# Nanobody edits against a dTDP-4-dehydrorhamnose 3,5-epimerase

Target, the epimerase from Hungatella: MGGFKFEQCGNIEGLYLVEPQVFSDERGYNLEAYHAGSFRDAGLDMVFVQDNLSMSAKGTLRGMHFQKNYQQGKLVCVVSGEVFDAVVDIRDGSRTYGQWFGTVLSAETKNMLYVPEGFAHGFLVLSDTAVFMVS

Starting nanobody: EVQLQASGGGLVQAGGSLRLSCAASRSLSSFIVVGWYRQAPGKQRELVASIFLFDFTVYPDSVKGRFAISRDNAENTVYLQMNSLKPEDTAVYYCNTQTLTHRQFWGQGTQVTVSS

The two are predicted to dock like this:
Amino acid sequence: MGGFKFEQCGNIEGLYLVEPQVFSDERGYNLEAYHAGSFRDAGLDMVFVQDNLSMSAKGTLRGMHFQKNYQQGKLVCVVSGEVFDAVVDIRDGSRTYGQWFGTVLSAETKNMLYVPEGFAHGFLVLSDTAVFMVS
Amino acid sequence: EVQLQASGGGLVQAGGSLRLSCAASRSLSSFIVVGWYRQAPGKQRELVASIFLFDFTVYPDSVKGRFAISRDNAENTVYLQMNSLKPEDTAVYYCNTQTLTHRQFWGQGTQVTVSS
């Protein structure tokens, strides 16, 4: 099941759109939301130690959040609903310092965003509710 | 069709202050980010300050602590307060807006000249 696609977001080094492989039939779907071997093969060698899941109402605007301490990359996906997800590169010395990227993440498209350390992150809920997971 | 009107530039002595204004033809809530960029002769355009719809602000080290970006949603205007100006701040200053779909709009530049 190593069918992940990784696409760098513009010219921002280390920031990736991630598309999992989805197996569907008339009863539903199945996918791997994360696979350590597949991510390592793509050059993303991390250990996620906590998954946060939240539900927010339409129009909720959260963030942007940045933590200097205990930083590591994050994998962001939408389990239900749809958000506009935005990140800003605030890595010291980055060639793309101050640049941002944003896209719609949704349960329907199943696209995810890998955000390296040193970014501020926020989202805007577009659907009536959205369930948002960060690993 | 977004029109941006930048104003407030001028000549000022080092250590002085200026306040730039950028008036937008649409509600500021239409944009994920509004920012100020500057370009000195022979140099690349660089970010000076930005303010996101999330109220998150970004400043490069060269202006951090001296410049402050703010917005007035009722007037559809973004301001750049520039304090403790230095000769190296001399440049044409441009405002820029970006939508959720990454569409960019640029205003006309306003010249800032800081004399020693």
């Amino acid at each position: 099941m190593g069918g992940f696609k990784f696409e760098q977001c513009g010219n921002i080094e280390g920031l990736y759109l991630v598309e999992p492989q989805v197996f569907s039939d008339e009863r539903g779907y199945n996918l791997e939301a994360y696979h350590a071997g597949s991510f390592r093969d793509a050059g993303l060698d991390m250990v996620f130690v906590q998954d946060n899941l939240s539900m927010s109402a339409k129009g909720t605007l959260r963030g942007m959040h940045f933590q200097k301490n205990y930083q590591q990359g994050k994998l962001v996906c939408v389990v239900s609903g749809e958000v506009f997800d935005a990140v800003v590169d605030i890595r010291d010395g980055s060639r793309t310092y101050g640049q941002w990227f944003g896209t719609v993440l949704s349960a329907e498209t199943k696209n995810m965003l890998y955000v390296p350390e040193g970014f501020a992150h926020g989202f805007l809920v577009l659907s009536d509710t959205a369930v948002f997971m960060v690993s | 069709e977004v029109q941006l009107q930048a104003s407030g530039g001028g000549l000022v002595q080092a250590g002085g202050s200026l306040r730039l204004s950028c008036a937008a033809s649409r509600s500021l809530s239409s944009f994920i980010v509004v920012g100020w960029y500057r370009q000195a002769p022979g140099k690349q355009r660089e970010l000076v300050a930005s303010i996101f719809l999330f109220d998150f602000t970004v400043y490069p080290d060269s202006v951090k602590g001296r410049f402050a970006i703010s917005r007035d949603n009722a007037e559809n205007t973004v301001y750049l307060q520039m304090n403790s100006l230095k000769p190296e701040d001399t440049a044409v200053y441009y405002c820029n807006t970006q939508t959720l779909t990454h569409r960019q709009f640029w205003g006309q530049g306003t010249q800032v000249t800081v004399s020693s």

The site was a largely hydrophobic patch built from target strand residues, including L61, F84, A86, V88, W100 and G122, and loop residues such as M64, I90 and Y97. All three CDRs of the nanobody touched it. Numbering is sequential along each chain, with no antibody scheme applied.

All structures and binding changes here were computed, and none was checked by measurement. Edits always refer to the nanobody, and each candidate was compared with the baseline, the best design up to that point.

## 1. I32F/F54L/V58Y

I32 in CDR1 lay against target F84 and W100. In CDR2, F54 touched target L61 through M64, A86, G122 and F123, while V58 met target Y97.

Predicted affinity fell sharply. No reliable bound structure emerged, so the loss could not be traced to a particular edit or contact.

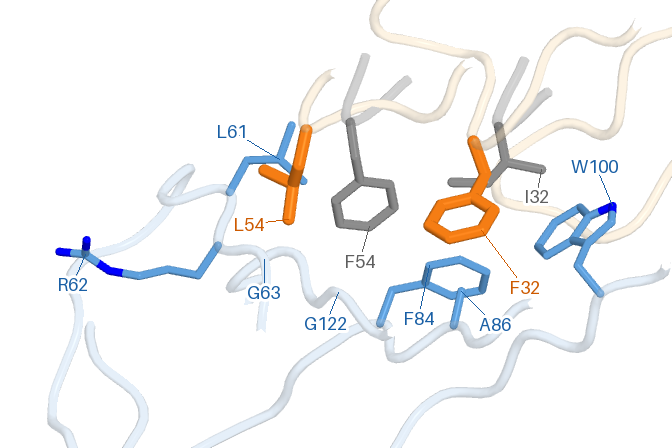
F54L and I32F near target L61, F84, A86 and W100, with old side chains gray, new ones orange and target residues blue. Here and below, any dashes link polar atoms that lie close in one sampled model; a bond that most other predictions lack is treated as absent in the text.

## 2. I32S/F56L

I32 again started on target F84 and W100, and CDR2's F56 rested on target M64, I90 and A120.

The pair was predicted to diminish binding greatly. S32 kept only W100, L56 exchanged M64 and I90 for V88, and binder F52 and F54 also left M64. Both smaller side chains probably thinned the hydrophobic packing.

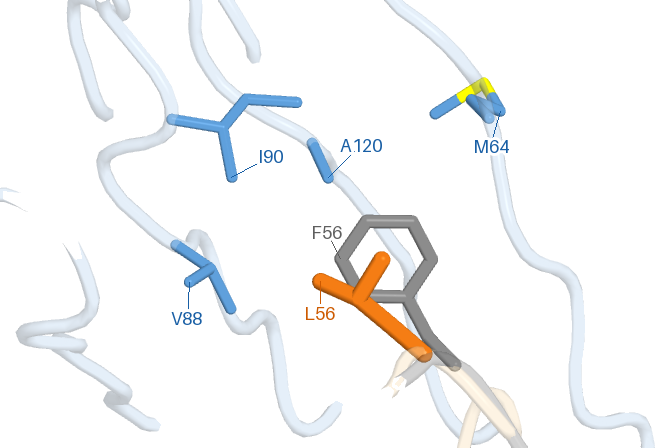
F56L beside target M64, V88, I90 and A120.

## 3. F54R

This single edit replaced the ring covering target L61 through M64, A86, G122 and F123.

Predicted affinity fell. R54 reached only L61, although binder L53 picked up L61 and M64. A flexible, charged side chain apparently could not substitute for a flat ring on this mostly nonpolar surface.

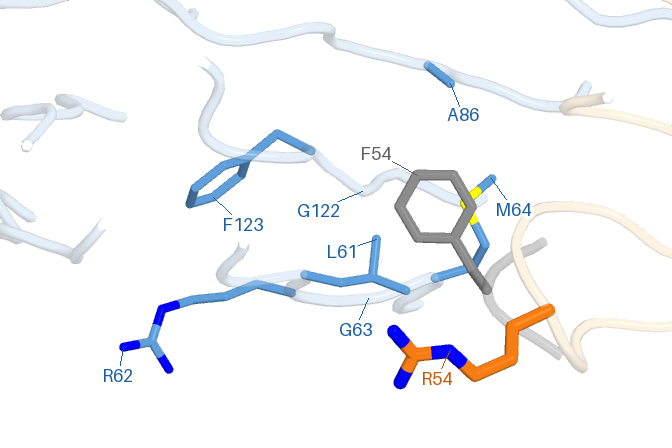
F54R with target L61, R62, M64, A86 and F123.

## 4. F52V/F54L/V58Y

All three edits were in CDR2, where F52 contacted target M64, V88 and W100, F54 covered the patch around target A86, and V58 touched target Y97.

A large drop in affinity was predicted, and the model found no dependable binding arrangement. Removing two aromatic rings may have been costly, but V58Y could also have contributed.

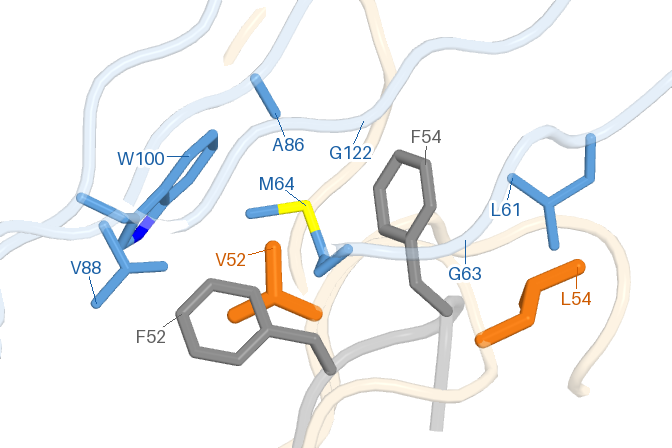
F54L and F52V near target L61, M64, V88 and W100.

## 5. F56P/L100F

F56 had packed against target M64, I90 and A120, and L100 in CDR3 against target F84.

This combination was predicted to boost binding and became the baseline. F100 kept F84 and added target L124. P56 touched target V88 and A120, while binder F52 and F54 lost M64. The longer reach of F100 may have outweighed the loss of the ring at 56, though neither edit was tested alone here.

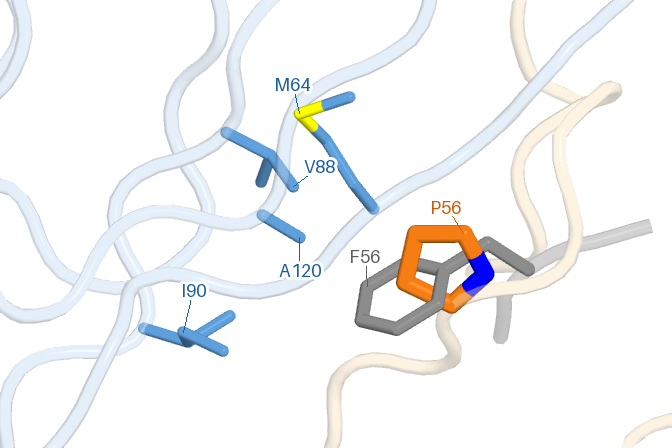
F56P among target M64, V88, I90 and A120.

## 6. I32V/F54W/F100Y

In the new baseline, I32 touched target W100, F54 lay on target G63, A86 and A120 through G122, and F100 met target F84 and L124.

Predicted affinity rose, and all three edits were carried forward. W54 spread across target L61, G63, M64, F84, A86, G122 and F123, and hydrogen bonded to the backbone of R62 and F123. V32 touched both F84 and W100, while Y100 kept the same partners as F100. Tryptophan's larger ring and polar NH offered a plausible explanation, but the gain belonged to the set.

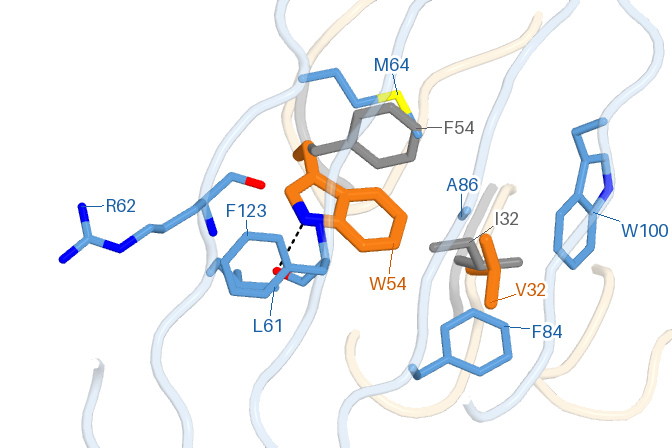
F54W and I32V with target R62, M64, F84, W100 and F123.

## 7. W54F

Position 54 alone was reverted, removing the indole that spanned target L61 to F123 and bonded to the backbone.

The reversion was predicted to diminish binding. F54 retained only A86 and G122 and made no hydrogen bonds. This isolated a benefit of tryptophan, probably from both its area and its hydrogen bonding.

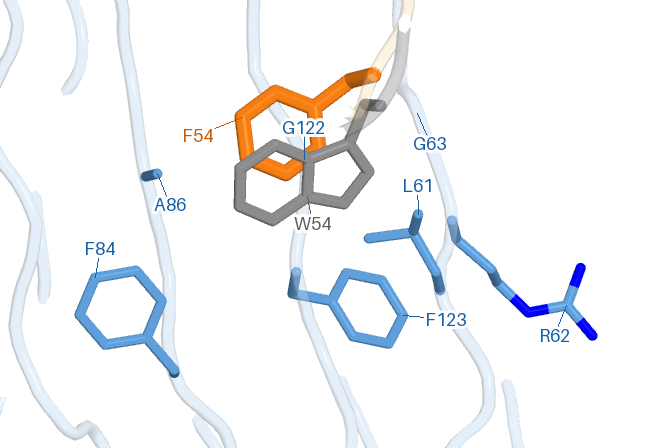
W54F against target L61, R62, A86, G122 and F123.

## 8. Q98G/H102I

In CDR3, Q98 packed against and hydrogen bonded to target W100. H102 touched target W100 and F101 and bonded to the backbone of target G102.

Predicted affinity dropped steeply. G98 hardly reached W100, and I102 only rested against G102. Neither new side chain could hydrogen bond, so the loss of polar anchors along with packing was the likely cause.

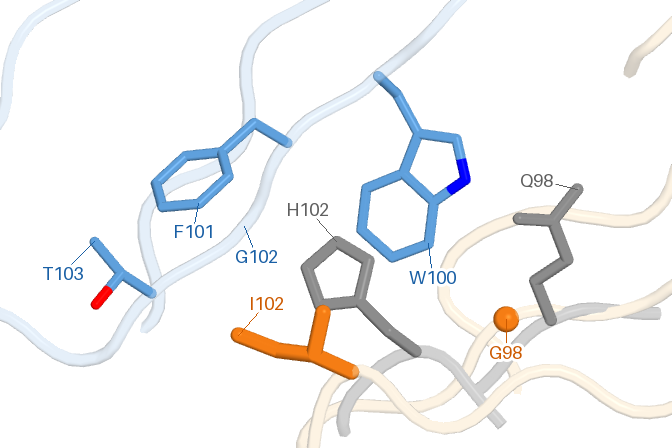
H102I and Q98G beside target W100, F101 and G102.

## 9. F52M

F52 sat against target M64, V88 and W100.

With methionine there, predicted affinity fell. M52 touched the same residues, so the contacts did not explain the result. A rigid aromatic ring may simply fill this space better than a flexible chain.

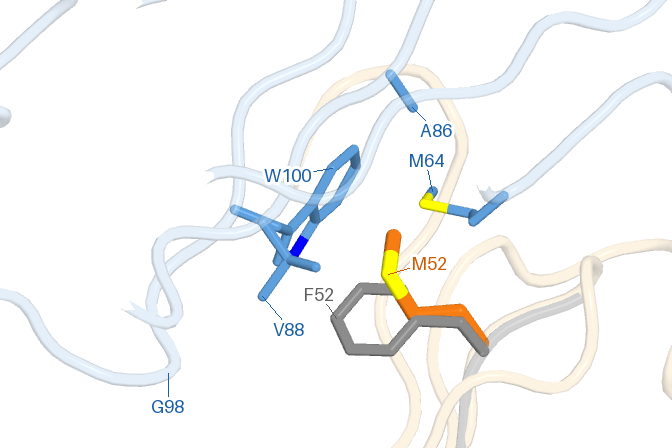
F52M with target M64, V88 and W100.

## 10. L53D/T99N

L53 in CDR2 leaned on target L61, whereas T99 in CDR3 only grazed target W100.

These edits were predicted to diminish binding substantially. D53 largely lost L61, and N99 stayed marginal. Binder W54 gained target H121 but lost M64, F84 and its bond to R62. A charge beside L61 may have unsettled CDR2, though T99N could not be excluded.

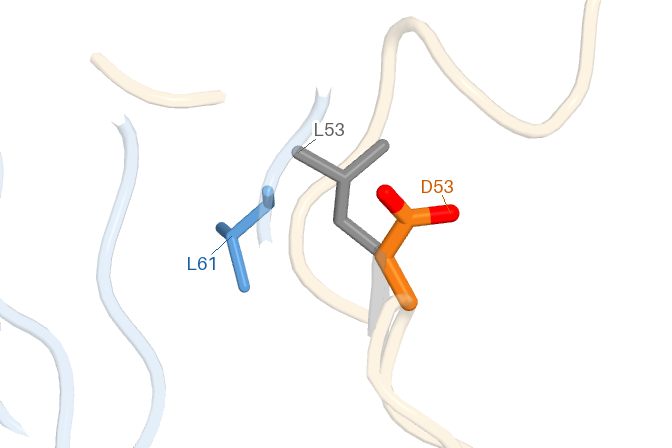
L53D next to target L61.

## 11. V32T/V33W/Y59R

In CDR1, V32 touched target F84 and W100, and V33 also met W100. CDR2's Y59 made only faint contact with target Y97.

Predicted affinity fell a long way, and no credible complex was obtained. Added polarity at 32 or crowding at 33 were possibilities, but there were no contacts to check them against.

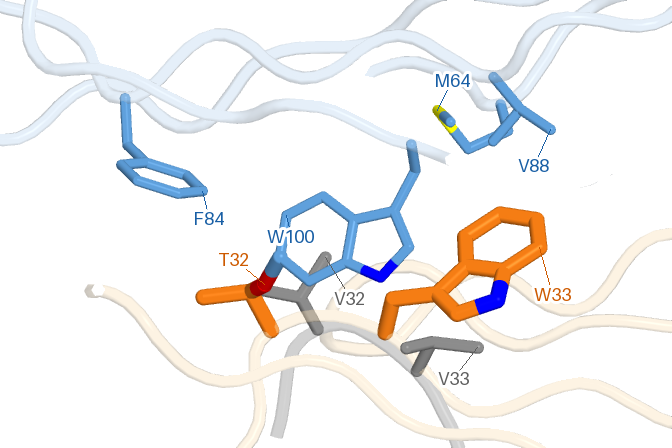
V32T and V33W near target F84 and W100.

## 12. F52L/L53D/Q98E

F52 contacted target M64, V88 and W100, L53 touched target L61, and Q98 hydrogen bonded to target W100.

The result was a large fall in predicted affinity. L52 kept only V88, while D53 still touched L61 and E98 preserved the bond to W100. As in candidate 10, which shared L53D, binder W54 gained target H121 and lost M64 and the R62 bond. That pattern suggested a disturbance from aspartate, perhaps compounded by weaker packing at 52.

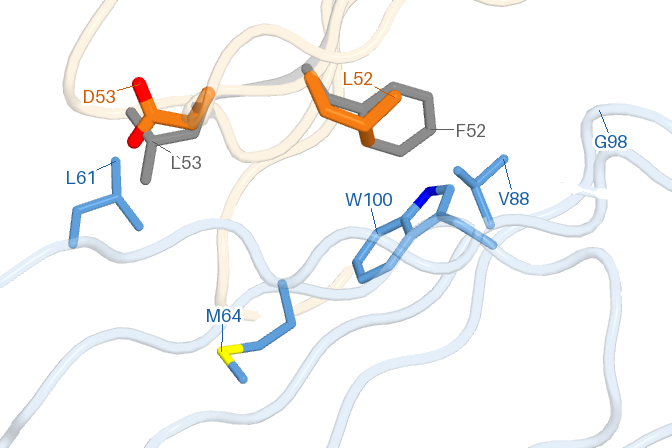
F52L and L53D with target L61, M64, V88 and W100.

## 13. P56F

P56 by now touched only target M64, and this edit restored the starting residue.

It was predicted to boost binding, and F56 joined the baseline. The ring kept M64 and recovered target I90 and A120, probably filling space that proline left open. In hindsight, candidate 5 may have advanced despite its proline.

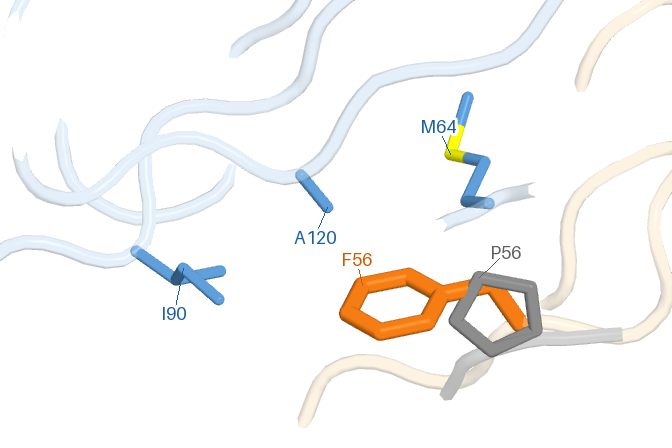
P56F against target M64, I90 and A120.

## 14. F52W/F56R/Y59T

F52 lay on target M64, V88 and W100, F56 on target M64, I90 and A120, and Y59 made a backbone hydrogen bond to target Y97.

Predicted affinity fell markedly. W52 exchanged M64 for target F66. R56 hydrogen bonded to target H65 and the backbone of G63 and M64 but left I90 and A120, and T59 had no stable contact. The new polar bonds apparently did not make up for the lost packing and Y97 bond.

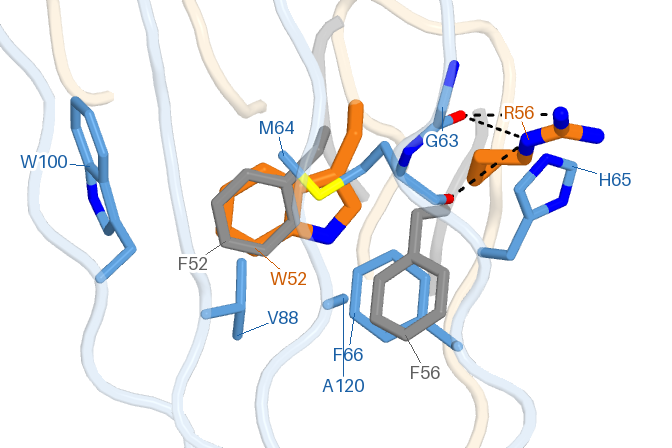
F56R and F52W near target G63, M64, H65, F66 and W100.

## 15. V32I/W54F

Both positions returned to their starting residues. V32 had touched target F84 and W100, and W54 had covered the patch around target A86 while bonding to the backbone of R62 and F123.

The double reversion was predicted to diminish binding strongly. I32 lost F84, F54 lost R62, F84, A86 and the hydrogen bonds, and binder Y100 left target L124. This agreed with candidate 7 on tryptophan, but did not isolate the effect at 32.

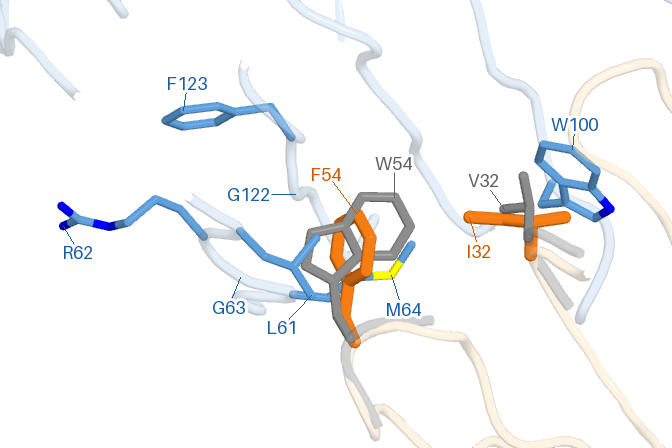
W54F and V32I with target L61, R62, M64, W100 and F123.

## The final design and what the target favors

Candidate 13 was the best overall, carrying I32V/F54W/L100Y relative to the start: EVQLQASGGGLVQAGGSLRLSCAASRSLSSFVVVGWYRQAPGKQRELVASIFLWDFTVYPDSVKGRFAISRDNAENTVYLQMNSLKPEDTAVYYCNTQTYTHRQFWGQGTQVTVSS

Its predicted affinity was far higher than that of the starting nanobody, and its interface was modelled with confidence.

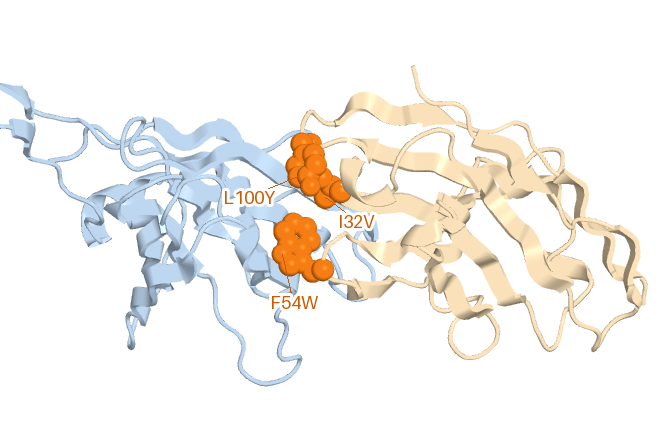
The final complex, with the target pale blue, the nanobody pale orange and side chains that differ from the start as orange spheres.

The predictions favored an aromatic CDR2, with the clearest evidence coming from single edits. At binder position 54, tryptophan covered the surface around target A86 and G122 and bonded to the backbone of R62 and F123. Phenylalanine beat methionine at 52, against target M64, V88 and W100, and beat proline at 56, against target M64, I90 and A120.

Support elsewhere came only from combined edits. It favored compact hydrophobic residues at 32 and 33 beside target W100, leucine at 53 on target L61, and an aromatic at 100 reaching target F84 and L124. It also favored keeping the hydrogen bonds from Q98, H102 and Y59 to target W100, G102 and Y97, respectively.

The predictions argued against shrinking the CDR2 rings and against arginine at 54. Less directly, they also disfavored charge at 53 or 56 and the removal of CDR3's hydrogen-bonding side chains.